# Designing a minibinder for a Spirosoma response regulatory domain-containing protein

Target, a response regulatory domain-containing protein from Spirosoma: MKPIQGQLHLTTNFNNAKLLVIESNNSHWELIQQALKSSLHEVTCQHAATAEEALRLINQWTEQELGLPKLIILDLYLPHQSDGLSLLQKIKSKEPAISSIPVVIFSASGARSDIQSAYQSGASAYMIKPQDAQQWTRVFTHLRQYWWETVHLPNVNYRL

Starting binder: MTKKEMAELMLEILDELEKKGKSFPKGFPIWLIDANGEEALPIRASSSNAEIRKQLEEILKEAS

Here is the predicted structure of the unmutated complex.
Amino acid sequence: MKPIQGQLHLTTNFNNAKLLVIESNNSHWELIQQALKSSLHEVTCQHAATAEEALRLINQWTEQELGLPKLIILDLYLPHQSDGLSLLQKIKSKEPAISSIPVVIFSASGARSDIQSAYQSGASAYMIKPQDAQQWTRVFTHLRQYWWETVHLPNVNYRL
Amino acid sequence: MTKKEMAELMLEILDELEKKGKSFPKGFPIWLIDANGEEALPIRASSSNAEIRKQLEEILKEAS
Repeated sequence: MKPIQGQLHLTTNFNNAKLLVIESNNSHWELIQQALKSSLHEVTCQHAATAEEALRLINQWTEQELGLPKLIILDLYLPHQSDGLSLLQKIKSKEPAISSIPVVIFSASGARSDIQSAYQSGASAYMIKPQDAQQWTRVFTHLRQYWWETVHLPNVNYRL
Repeated sequence: MTKKEMAELMLEILDELEKKGKSFPKGFPIWLIDANGEEALPIRASSSNAEIRKQLEEILKEAS
């Protein structure tokens, strides 16, 4: 395996790293937690069960100048597609410190229109929830490999 | 959805974004993980729309 260019810069992705998971289904949240513990244990995970809760957390972190998440995982159906898509649009309309946070969709829907709407609204990736729960660890192993080890994630601390 | 169909969808999305003066998010890979948990569409990060289009077209060529 060849190291990807810029690997030294990617070690900062783990410094005080926080991941926001926005997921309304408790059973799916438990599976996500298990997969993240297995594949990305270095990162603190914050959960929001609703779009309203997610927005409150983001606003709180912004107002208090606390660390913003380096990545957001968003279920498009919260519980309806319009809820998740509206939240994505709101996140991407905020100031650059927030709108630059990559949003990765993690949804049971493989519908072409859902994928299209998500990317048109600024999603960075779309991951379809596997039917086999054992495959969820594999999905989050891919997330680690592509986003945490190979991509320079945004600096979550504000600078004036 | 096949790799070819995914690449075709992403090209359609890119065309619509370009009509609105937009791009995919810069600095991140653009990909889709299918229902089997397999990496389907690994588009390299830090691409312009032209570079993204070139990568998608190469995927289509390989898939045909």

All structures and binding effects here are predictions from computer-modelled interfaces, not measurements.

## Mutant 1

Binder Trp31 makes backbone hydrogen bonds to target Tyr119 and Tyr126 and lies against Met127, Tyr146 and Trp147. Binder Asn36 grazes target Gln135. What is the predicted consequence of Trp31Leu + Asn36Thr for target engagement?

Result: Probably stronger engagement, and both mutations are carried forward. Leu31 keeps the backbone bonds, adds one to target Ser124, and rests against Ala125 and Tyr146. Thr36 stays peripheral. The smaller leucine may let the binder's strand pair more fully with the target, though neither mutation is tested alone.

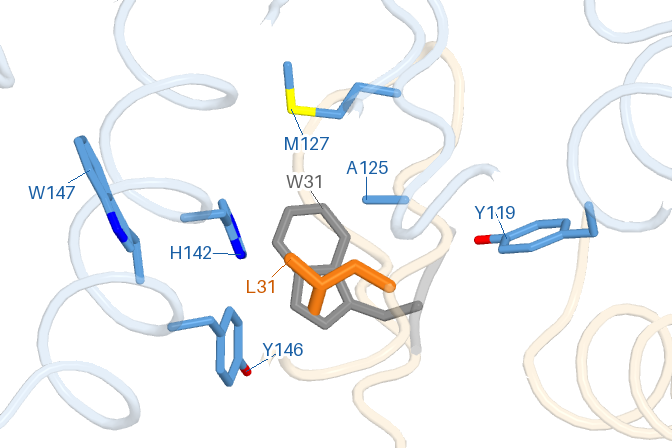
Trp31Leu, with the old side chain gray, the new one orange, and target residues including Ala125, Tyr146 and Trp147 blue. Only one of the repeated predictions is pictured each time, with dashes for its possible hydrogen bonds; a bond that most other predictions lack is treated as absent in the text.

## Mutant 2

Binder Leu31 rests against target Ala125 and Tyr146, while loop residue Asp34 brushes target Ile128. Rate Leu31Ile + Asp34Ser: helps, hurts, or neutral?

Result: Predicted to be neutral, so the best design so far stands. Ile31 reproduces leucine's packing and backbone bonds, and Ser34 is as marginal as the aspartate. Position 31 apparently accepts either branched hydrocarbon.

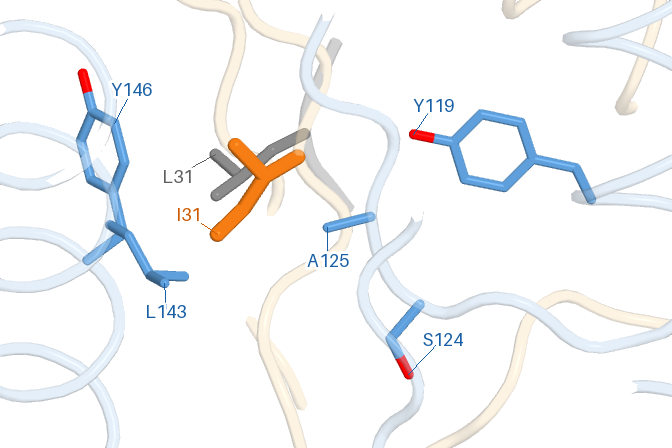
Leu31Ile with target Ser124, Ala125 and Tyr146.

## Mutant 3

Leu17, on the binder's first helix, contacts target Gln120. Binder Phe28 reaches from a loop to target Leu71, Pro102, Val104, Ser124 and Trp147. Which direction does predicted affinity move with Leu17Asn + Phe28Tyr?

Result: Downward, and the pair is dropped. Asn17 still meets Gln120. Tyr28 keeps Pro102 and Trp147 and gains target Val151, but leaves its other partners. The added hydroxyl may displace the ring, or asparagine may suit the helix poorly.

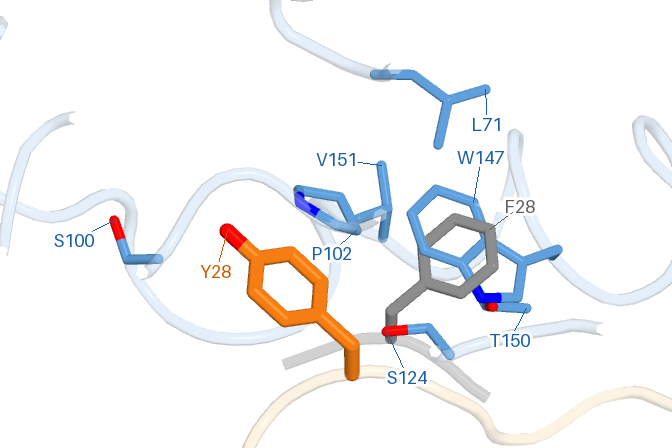
Phe28Tyr with target Leu71, Pro102, Trp147 and Val151.

## Mutant 4

Binder Pro29, just before the first strand, sits against target Tyr146 and Thr150. Within that strand, Leu32 contacts target Ile115 and Tyr126. What do you predict for engagement with Pro29Leu + Leu32Val?

Result: Weaker engagement is expected, and neither is kept. Both new residues make only glancing contacts, and binder Leu31 loses its backbone bond to target Ser124 and its contact with Ala125. Proline's rigidity, leucine's reach, or both may help seat the strand.

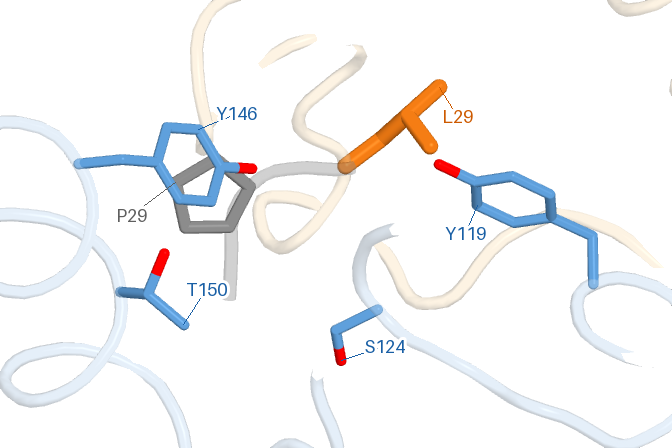
Pro29Leu with target Ser124, Tyr146 and Thr150.

## Mutant 5

Binder Glu5, on the first helix, skims target Arg112, and binder Leu31 contacts target Ala125 and Tyr146. Does Glu5Asn + Leu31Phe help, hurt, or make no difference?

Result: No real difference is predicted, so the pair is not adopted. Asn5 remains at the margin. Phe31 preserves the backbone bonds and also reaches target Met127 and Leu143. There seems to be room for a nonpolar ring, although the extra contacts bring no evident gain.

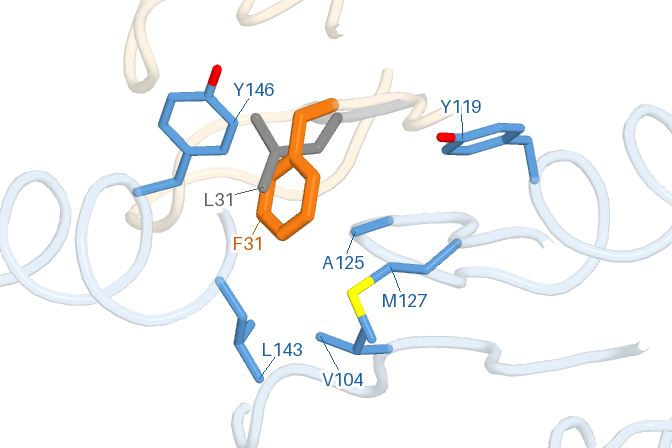
Leu31Phe with target Ala125, Met127, Leu143 and Tyr146.

## Mutant 6

On the binder's first strand, Leu31 faces target Ala125 and Tyr146, while Leu32 faces target Ile115 and Tyr126. Which way does modelled affinity go with Leu31Gln + Leu32Met?

Result: Downward, so both leucines stay. Gln31 hydrogen-bonds to target Trp147 but loses Ala125 and the backbone bond to Ser124. Met32 loses Tyr126, and binder Phe28 sheds some packing. An amide may be costly to bury here, though the methionine could share the blame.

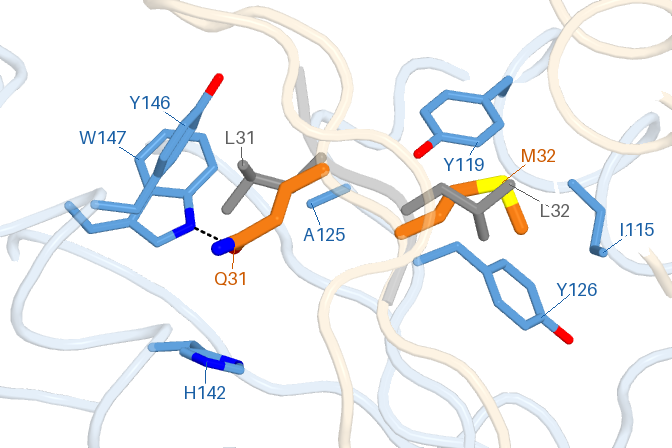
Leu31Gln + Leu32Met with target Ile115, Ala125, Tyr126 and Trp147.

## Mutant 7

Binder Pro29 leans on target Tyr146 and Thr150, and loop residue Thr36 grazes target Gln135 and Arg138. How should Pro29Lys + Thr36Glu affect engagement?

Result: Engagement is predicted to weaken, and the mutant is discarded. Lys29 keeps Tyr146 and forms a salt bridge with target Glu149, while Glu36 only brushes Gln135. Nearby, binder Pro25 and Phe28 lose contacts. As in mutant 4, removing proline may loosen the loop, a cost that a new salt bridge need not repay.

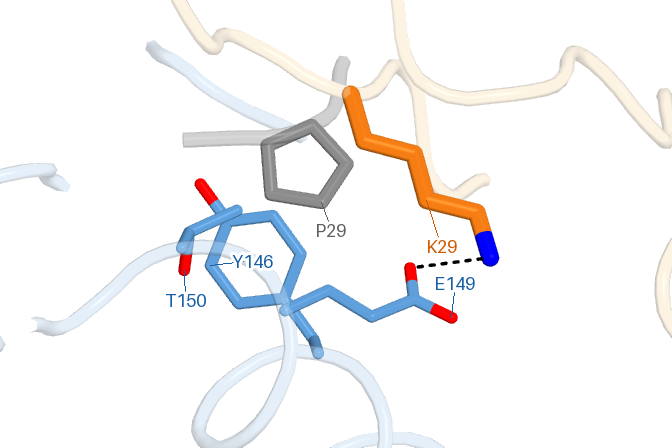
Pro29Lys with target Tyr146, Glu149 and Thr150.

## Mutant 8

Binder Ile13, on the first helix, nestles against target Ile115, Gln116 and Tyr119, with a backbone hydrogen bond to Gln120. Binder loop residue Ala35 touches target Ile128. Rate Ile13Tyr + Ala35Phe: helps, hurts, or neutral?

Result: Predicted to hurt badly, and rejected. The binder can no longer be placed reliably on the target, so its new contacts are unknown. One or both rings may be too bulky for the available space.

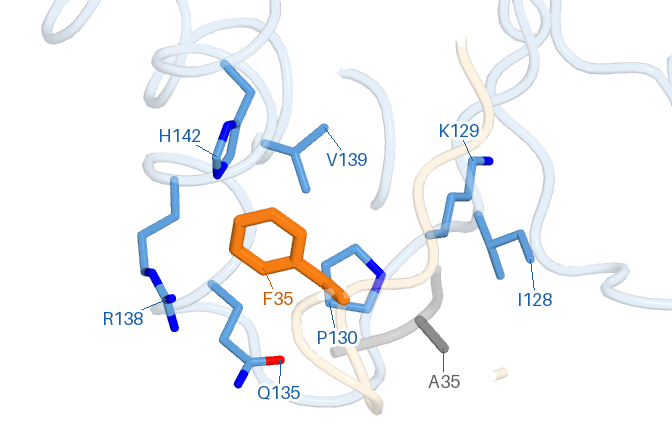
Ala35Phe with target Ile128, Pro130, Gln135 and Val139.

## Mutant 9

Binder Phe28 lies among target Leu71, Pro102, Val104, Ser124 and Trp147. Which direction does computed affinity move with Phe28Gln?

Result: Upward, making this the best design so far. Gln28 keeps the Pro102 contact and hydrogen-bonds to target Ser124 and the backbone of Ser100. As the only mutation, it earns the credit. The site looks largely hydrophobic, but its polar groups are probably better served by an amide than by a phenyl ring.

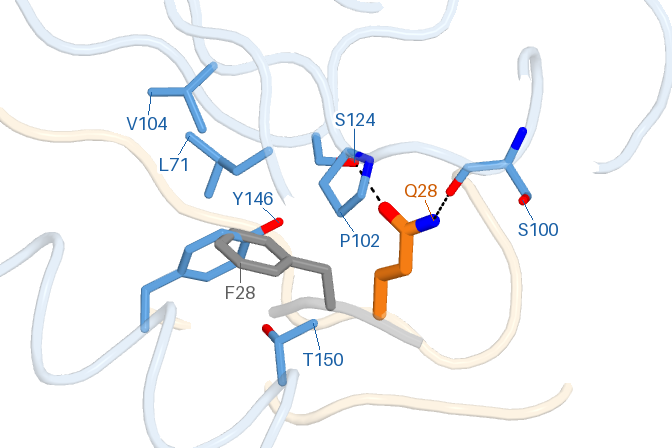
Phe28Gln with target Ser100, Pro102 and Ser124.

## Mutant 10

Ala63, on the binder's second helix, has no lasting contact with the target. What consequence does Ala63Leu have for engagement?

Result: No change in engagement is expected, and alanine stays. Leu63 also finds no partner. Contacts shift around binder Gln28 and Pro29, but position 63 is probably too remote to matter.

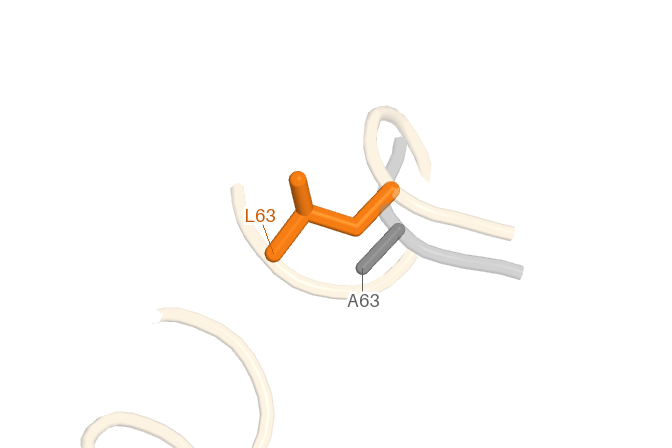
Ala63Leu, with no target residue near enough to show.

## Mutant 11

Binder Leu17 meets target Gln120, while binder Gln28 touches target Pro102 and hydrogen-bonds to Ser100 and Ser124. Is Leu17Thr + Gln28Val helpful, harmful, or neutral?

Result: Predicted to be harmful, so neither is retained. Thr17 scarcely reaches Gln120, and Val28 merely skims Ser124. Valine's side chain cannot replace the amide's hydrogen bonds. That loss and the thinner packing plausibly outweigh a new bond from binder Lys20 to target Gln120.

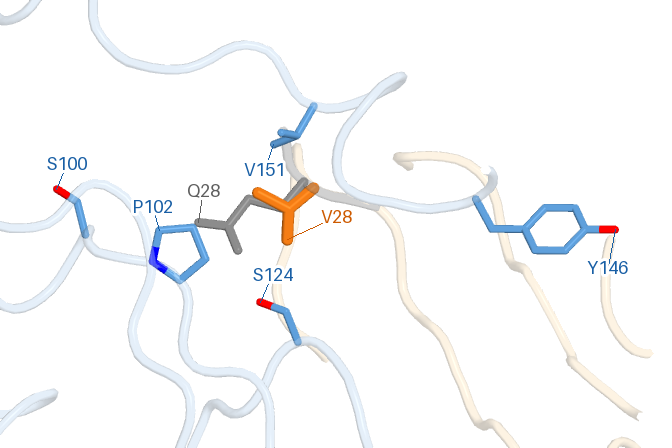
Gln28Val with target Ser100, Pro102 and Ser124.

## Mutant 12

Binder Ile33 pairs its backbone with target Tyr126 and Ile128 and contacts Met127, Val139 and His142. Pro42, on the binder's second strand, has no regular target partner. Where does predicted affinity go with Ile33Val + Pro42Phe?

Result: Upward, and both are carried forward. Val33 preserves isoleucine's contacts, Phe42 settles against target Gln145, Tyr146 and Glu149, and binder Leu31 gains target His142. The ring's new coverage of this target helix is the likelier cause, but no mutant separates the two changes.

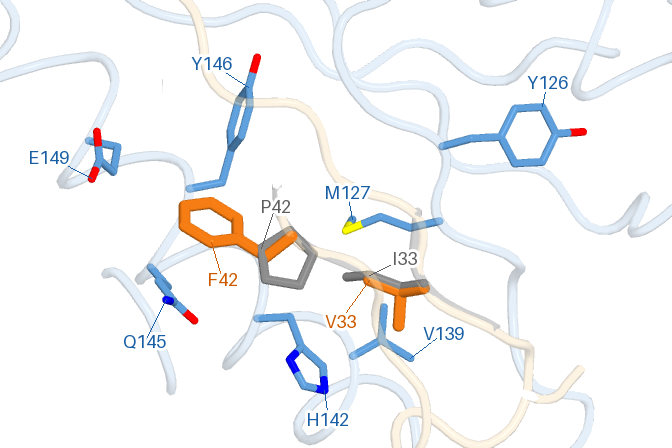
Ile33Val + Pro42Phe with target Met127, Val139, His142, Gln145, Tyr146 and Glu149.

## Mutant 13

Lys20, late in the binder's first helix, lightly touches target Gln120. What do you predict for engagement with Lys20Arg?

Result: Probably no change in modelled engagement, so lysine remains. Arg20 makes the same faint contact. Exchanging one long, positive side chain for another seems to offer little at this edge.

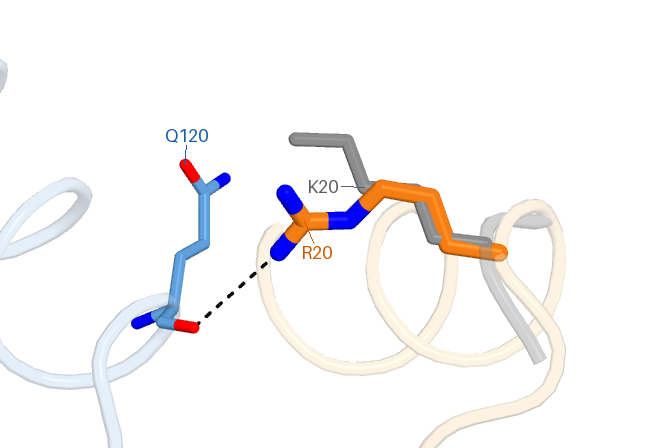
Lys20Arg with target Gln120.

## Mutant 14

Binder Gln28 bonds to target Ser100 and Ser124 beside Pro102, and binder Leu31 fits against target Ala125, His142 and Tyr146. Rate Gln28Met + Leu31Tyr: helps, hurts, or neutral?

Result: Predicted to hurt, and the pair is set aside. Met28 touches target Pro102 and Leu153 but lacks glutamine's hydrogen bonds. Tyr31 bonds to target His142 and Gln145, yet loses the backbone bond to Ser124, and binder Val33, Ala40 and Phe42 lose packing. Accommodating the hydroxyl may shift the strands, adding to the loss at position 28.

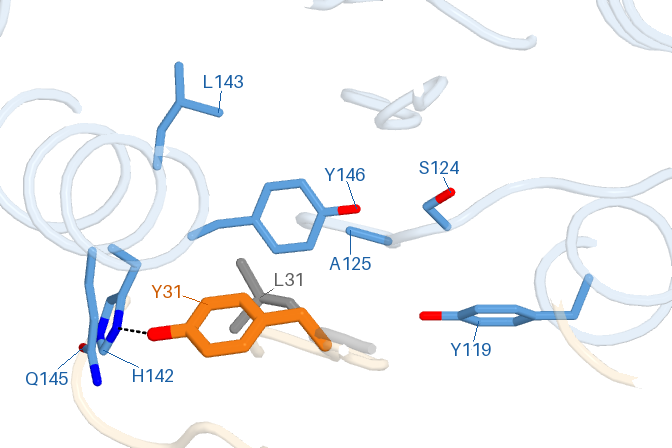
Leu31Tyr with target Ser124, His142, Gln145 and Tyr146.

## Mutant 15

Binder Lys20 still only grazes target Gln120. Which direction does expected affinity move with Lys20Met?

Result: Nowhere; it stays put, as does the best design so far. Met20 makes no persistent target contact, suggesting that neither lysine's charge nor its light touch contributes much.

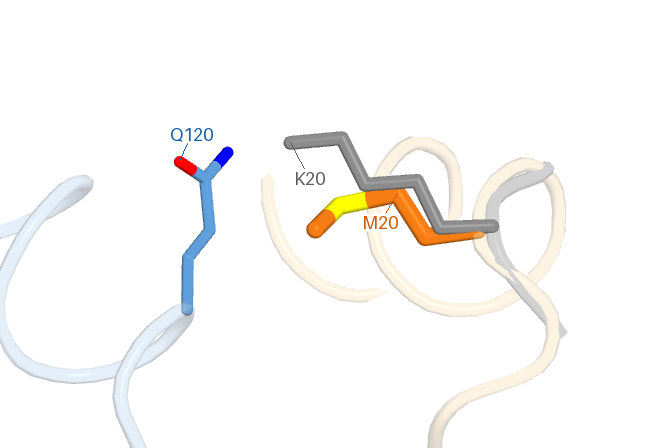
Lys20Met with target Gln120.

## Mutant 16

Along the binder's first helix, Met10 rests on target Tyr119 and Leu17 on target Gln120. How should Met10Ala + Leu17Asn affect engagement?

Result: Weaker engagement is predicted, and both are dropped. Ala10 falls out of contact, and Asn17 hardly reaches Gln120. The replacements probably strip packing from between the binder and target helices, though their separate costs are unknown.

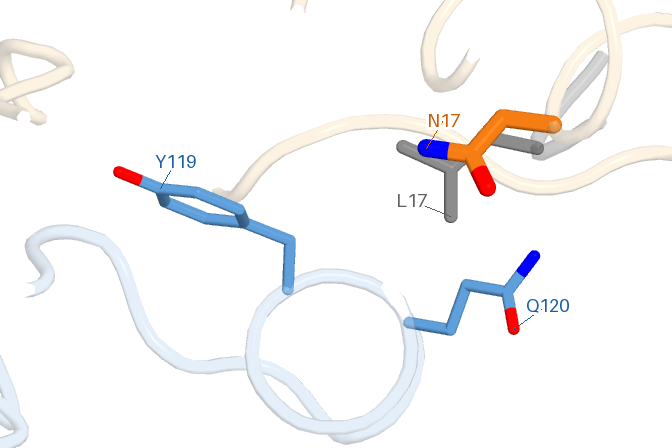
Leu17Asn with target Tyr119 and Gln120.

## Mutant 17

In the loop between the binder's strands, Thr36 brushes target Gln135 and Arg138, and Glu38 lies along that arginine in a salt bridge. Does Thr36Ser + Glu38Leu help, hurt, or neither?

Result: Neither, by prediction, and the pair is not kept. Leu38 retains the packing without the salt bridge, while Ser36 gains a backbone hydrogen bond to Arg138. The changes may offset each other, or the salt bridge may be worth little.

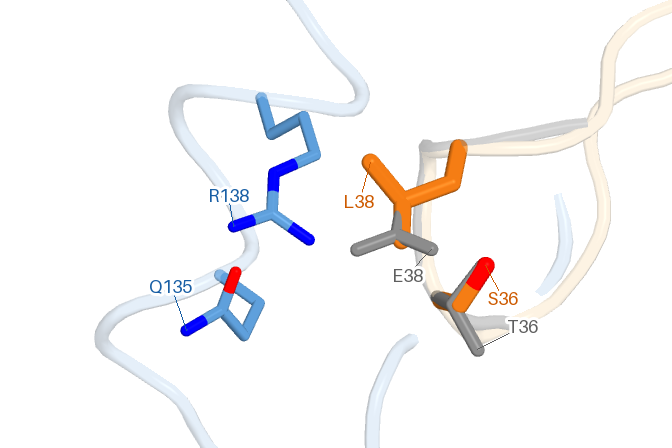
Thr36Ser + Glu38Leu with target Gln135 and Arg138.

## Mutant 18

On the binder's first helix, Glu18 has no stable target partner and Lys20 skims target Gln120. Which way does computed affinity move with Glu18Asp + Lys20Gln?

Result: It stays about level, and neither is adopted. Asp18 and Gln20 both lack lasting target contacts, consistent with these positions lying outside the working interface.

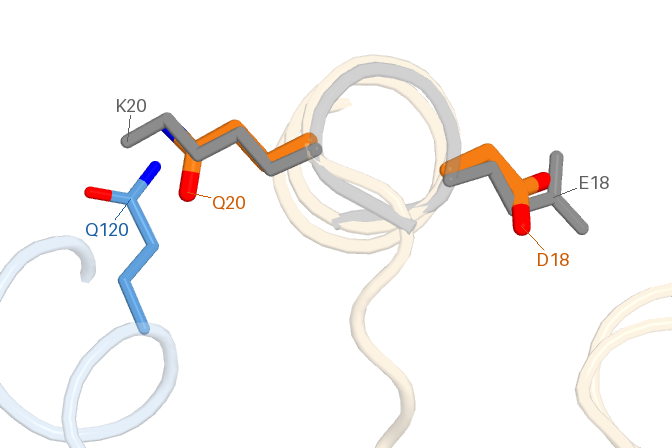
Glu18Asp + Lys20Gln with target Gln120.

## Mutant 19

Binder Leu17 contacts target Gln120, and binder Ala35 sits against target Ile128. What is the consequence of Leu17Met + Ala35Gly for engagement?

Result: No change is predicted, so the best design so far stands. Met17 keeps the Gln120 contact, and binder Lys22 gains a hydrogen bond to that residue's backbone. Gly35 loosely skirts target Ile128 through Gln131, plus Gln135. Methionine plausibly stands in for leucine as another long, nonpolar side chain, while glycine avoids crowding the loop.

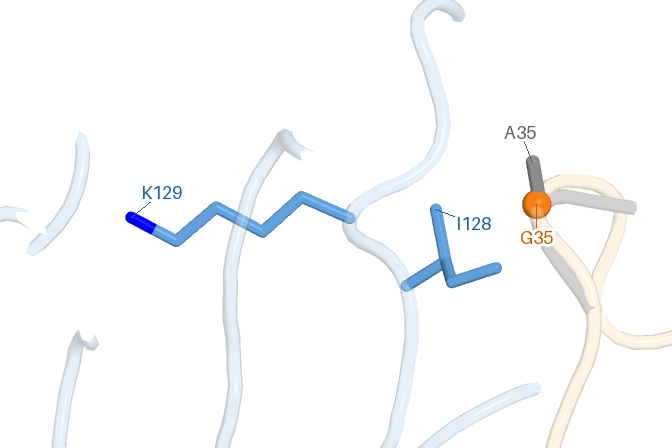
Ala35Gly with target Ile128 and Lys129.

## The final design and what the target favors

The overall best design is mutant 12: MTKKEMAELMLEILDELEKKGKSFPKGQPILLVDATGEEALFIRASSSNAEIRKQLEEILKEAS

It carries Phe28Gln + Trp31Leu + Ile33Val + Asn36Thr + Pro42Phe. It is predicted to be far better than the starting binder, and its interface is modelled with confidence.

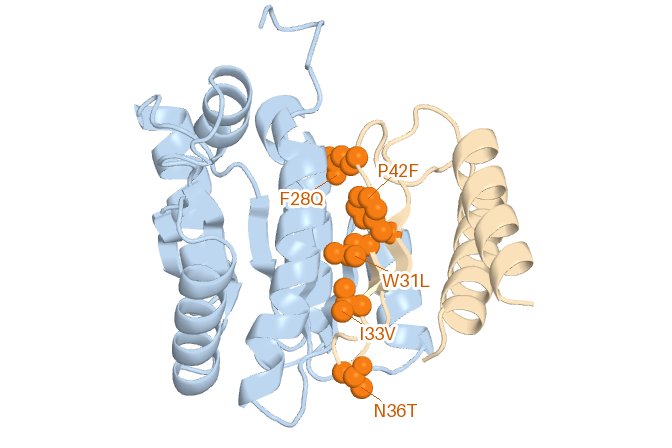
The final complex, with the target pale blue, the binder pale orange, and side chains that differ from the start as orange spheres.

The predictions favor a binder strand, residues 30 to 33, whose backbone pairs with target Ser124, Tyr126 and Ile128. Binder position 31 suits a purely hydrocarbon side chain: leucine, isoleucine and phenylalanine all keep the Ser124 bond, whereas tryptophan, glutamine and tyrosine lack it. Leucine at 32 and valine or isoleucine at 33 supply packing on either face.

Before that strand, the predictions favor binder Gln28, whose amide reaches target Ser100 and Ser124, followed by Pro29. Gln28 is the only gain traced to a single mutation, so the other preferences are less certain. On the flanks, they favor an aromatic ring at binder position 42 against target Gln145, Tyr146 and Glu149, and nonpolar residues at binder positions 10, 13 and 17 against the helix bearing target Tyr119 and Gln120.

The modelled results argue against short polar residues at binder position 17, trimming Met10, replacing Pro29 or Leu32, and especially placing large rings at 13 and 35 together. The changes tried at 5, 18, 20, 34, 38 and 63 make little difference. A new hydrogen bond or salt bridge is not expected to pay off when it disturbs the strand pairing or the packing around it.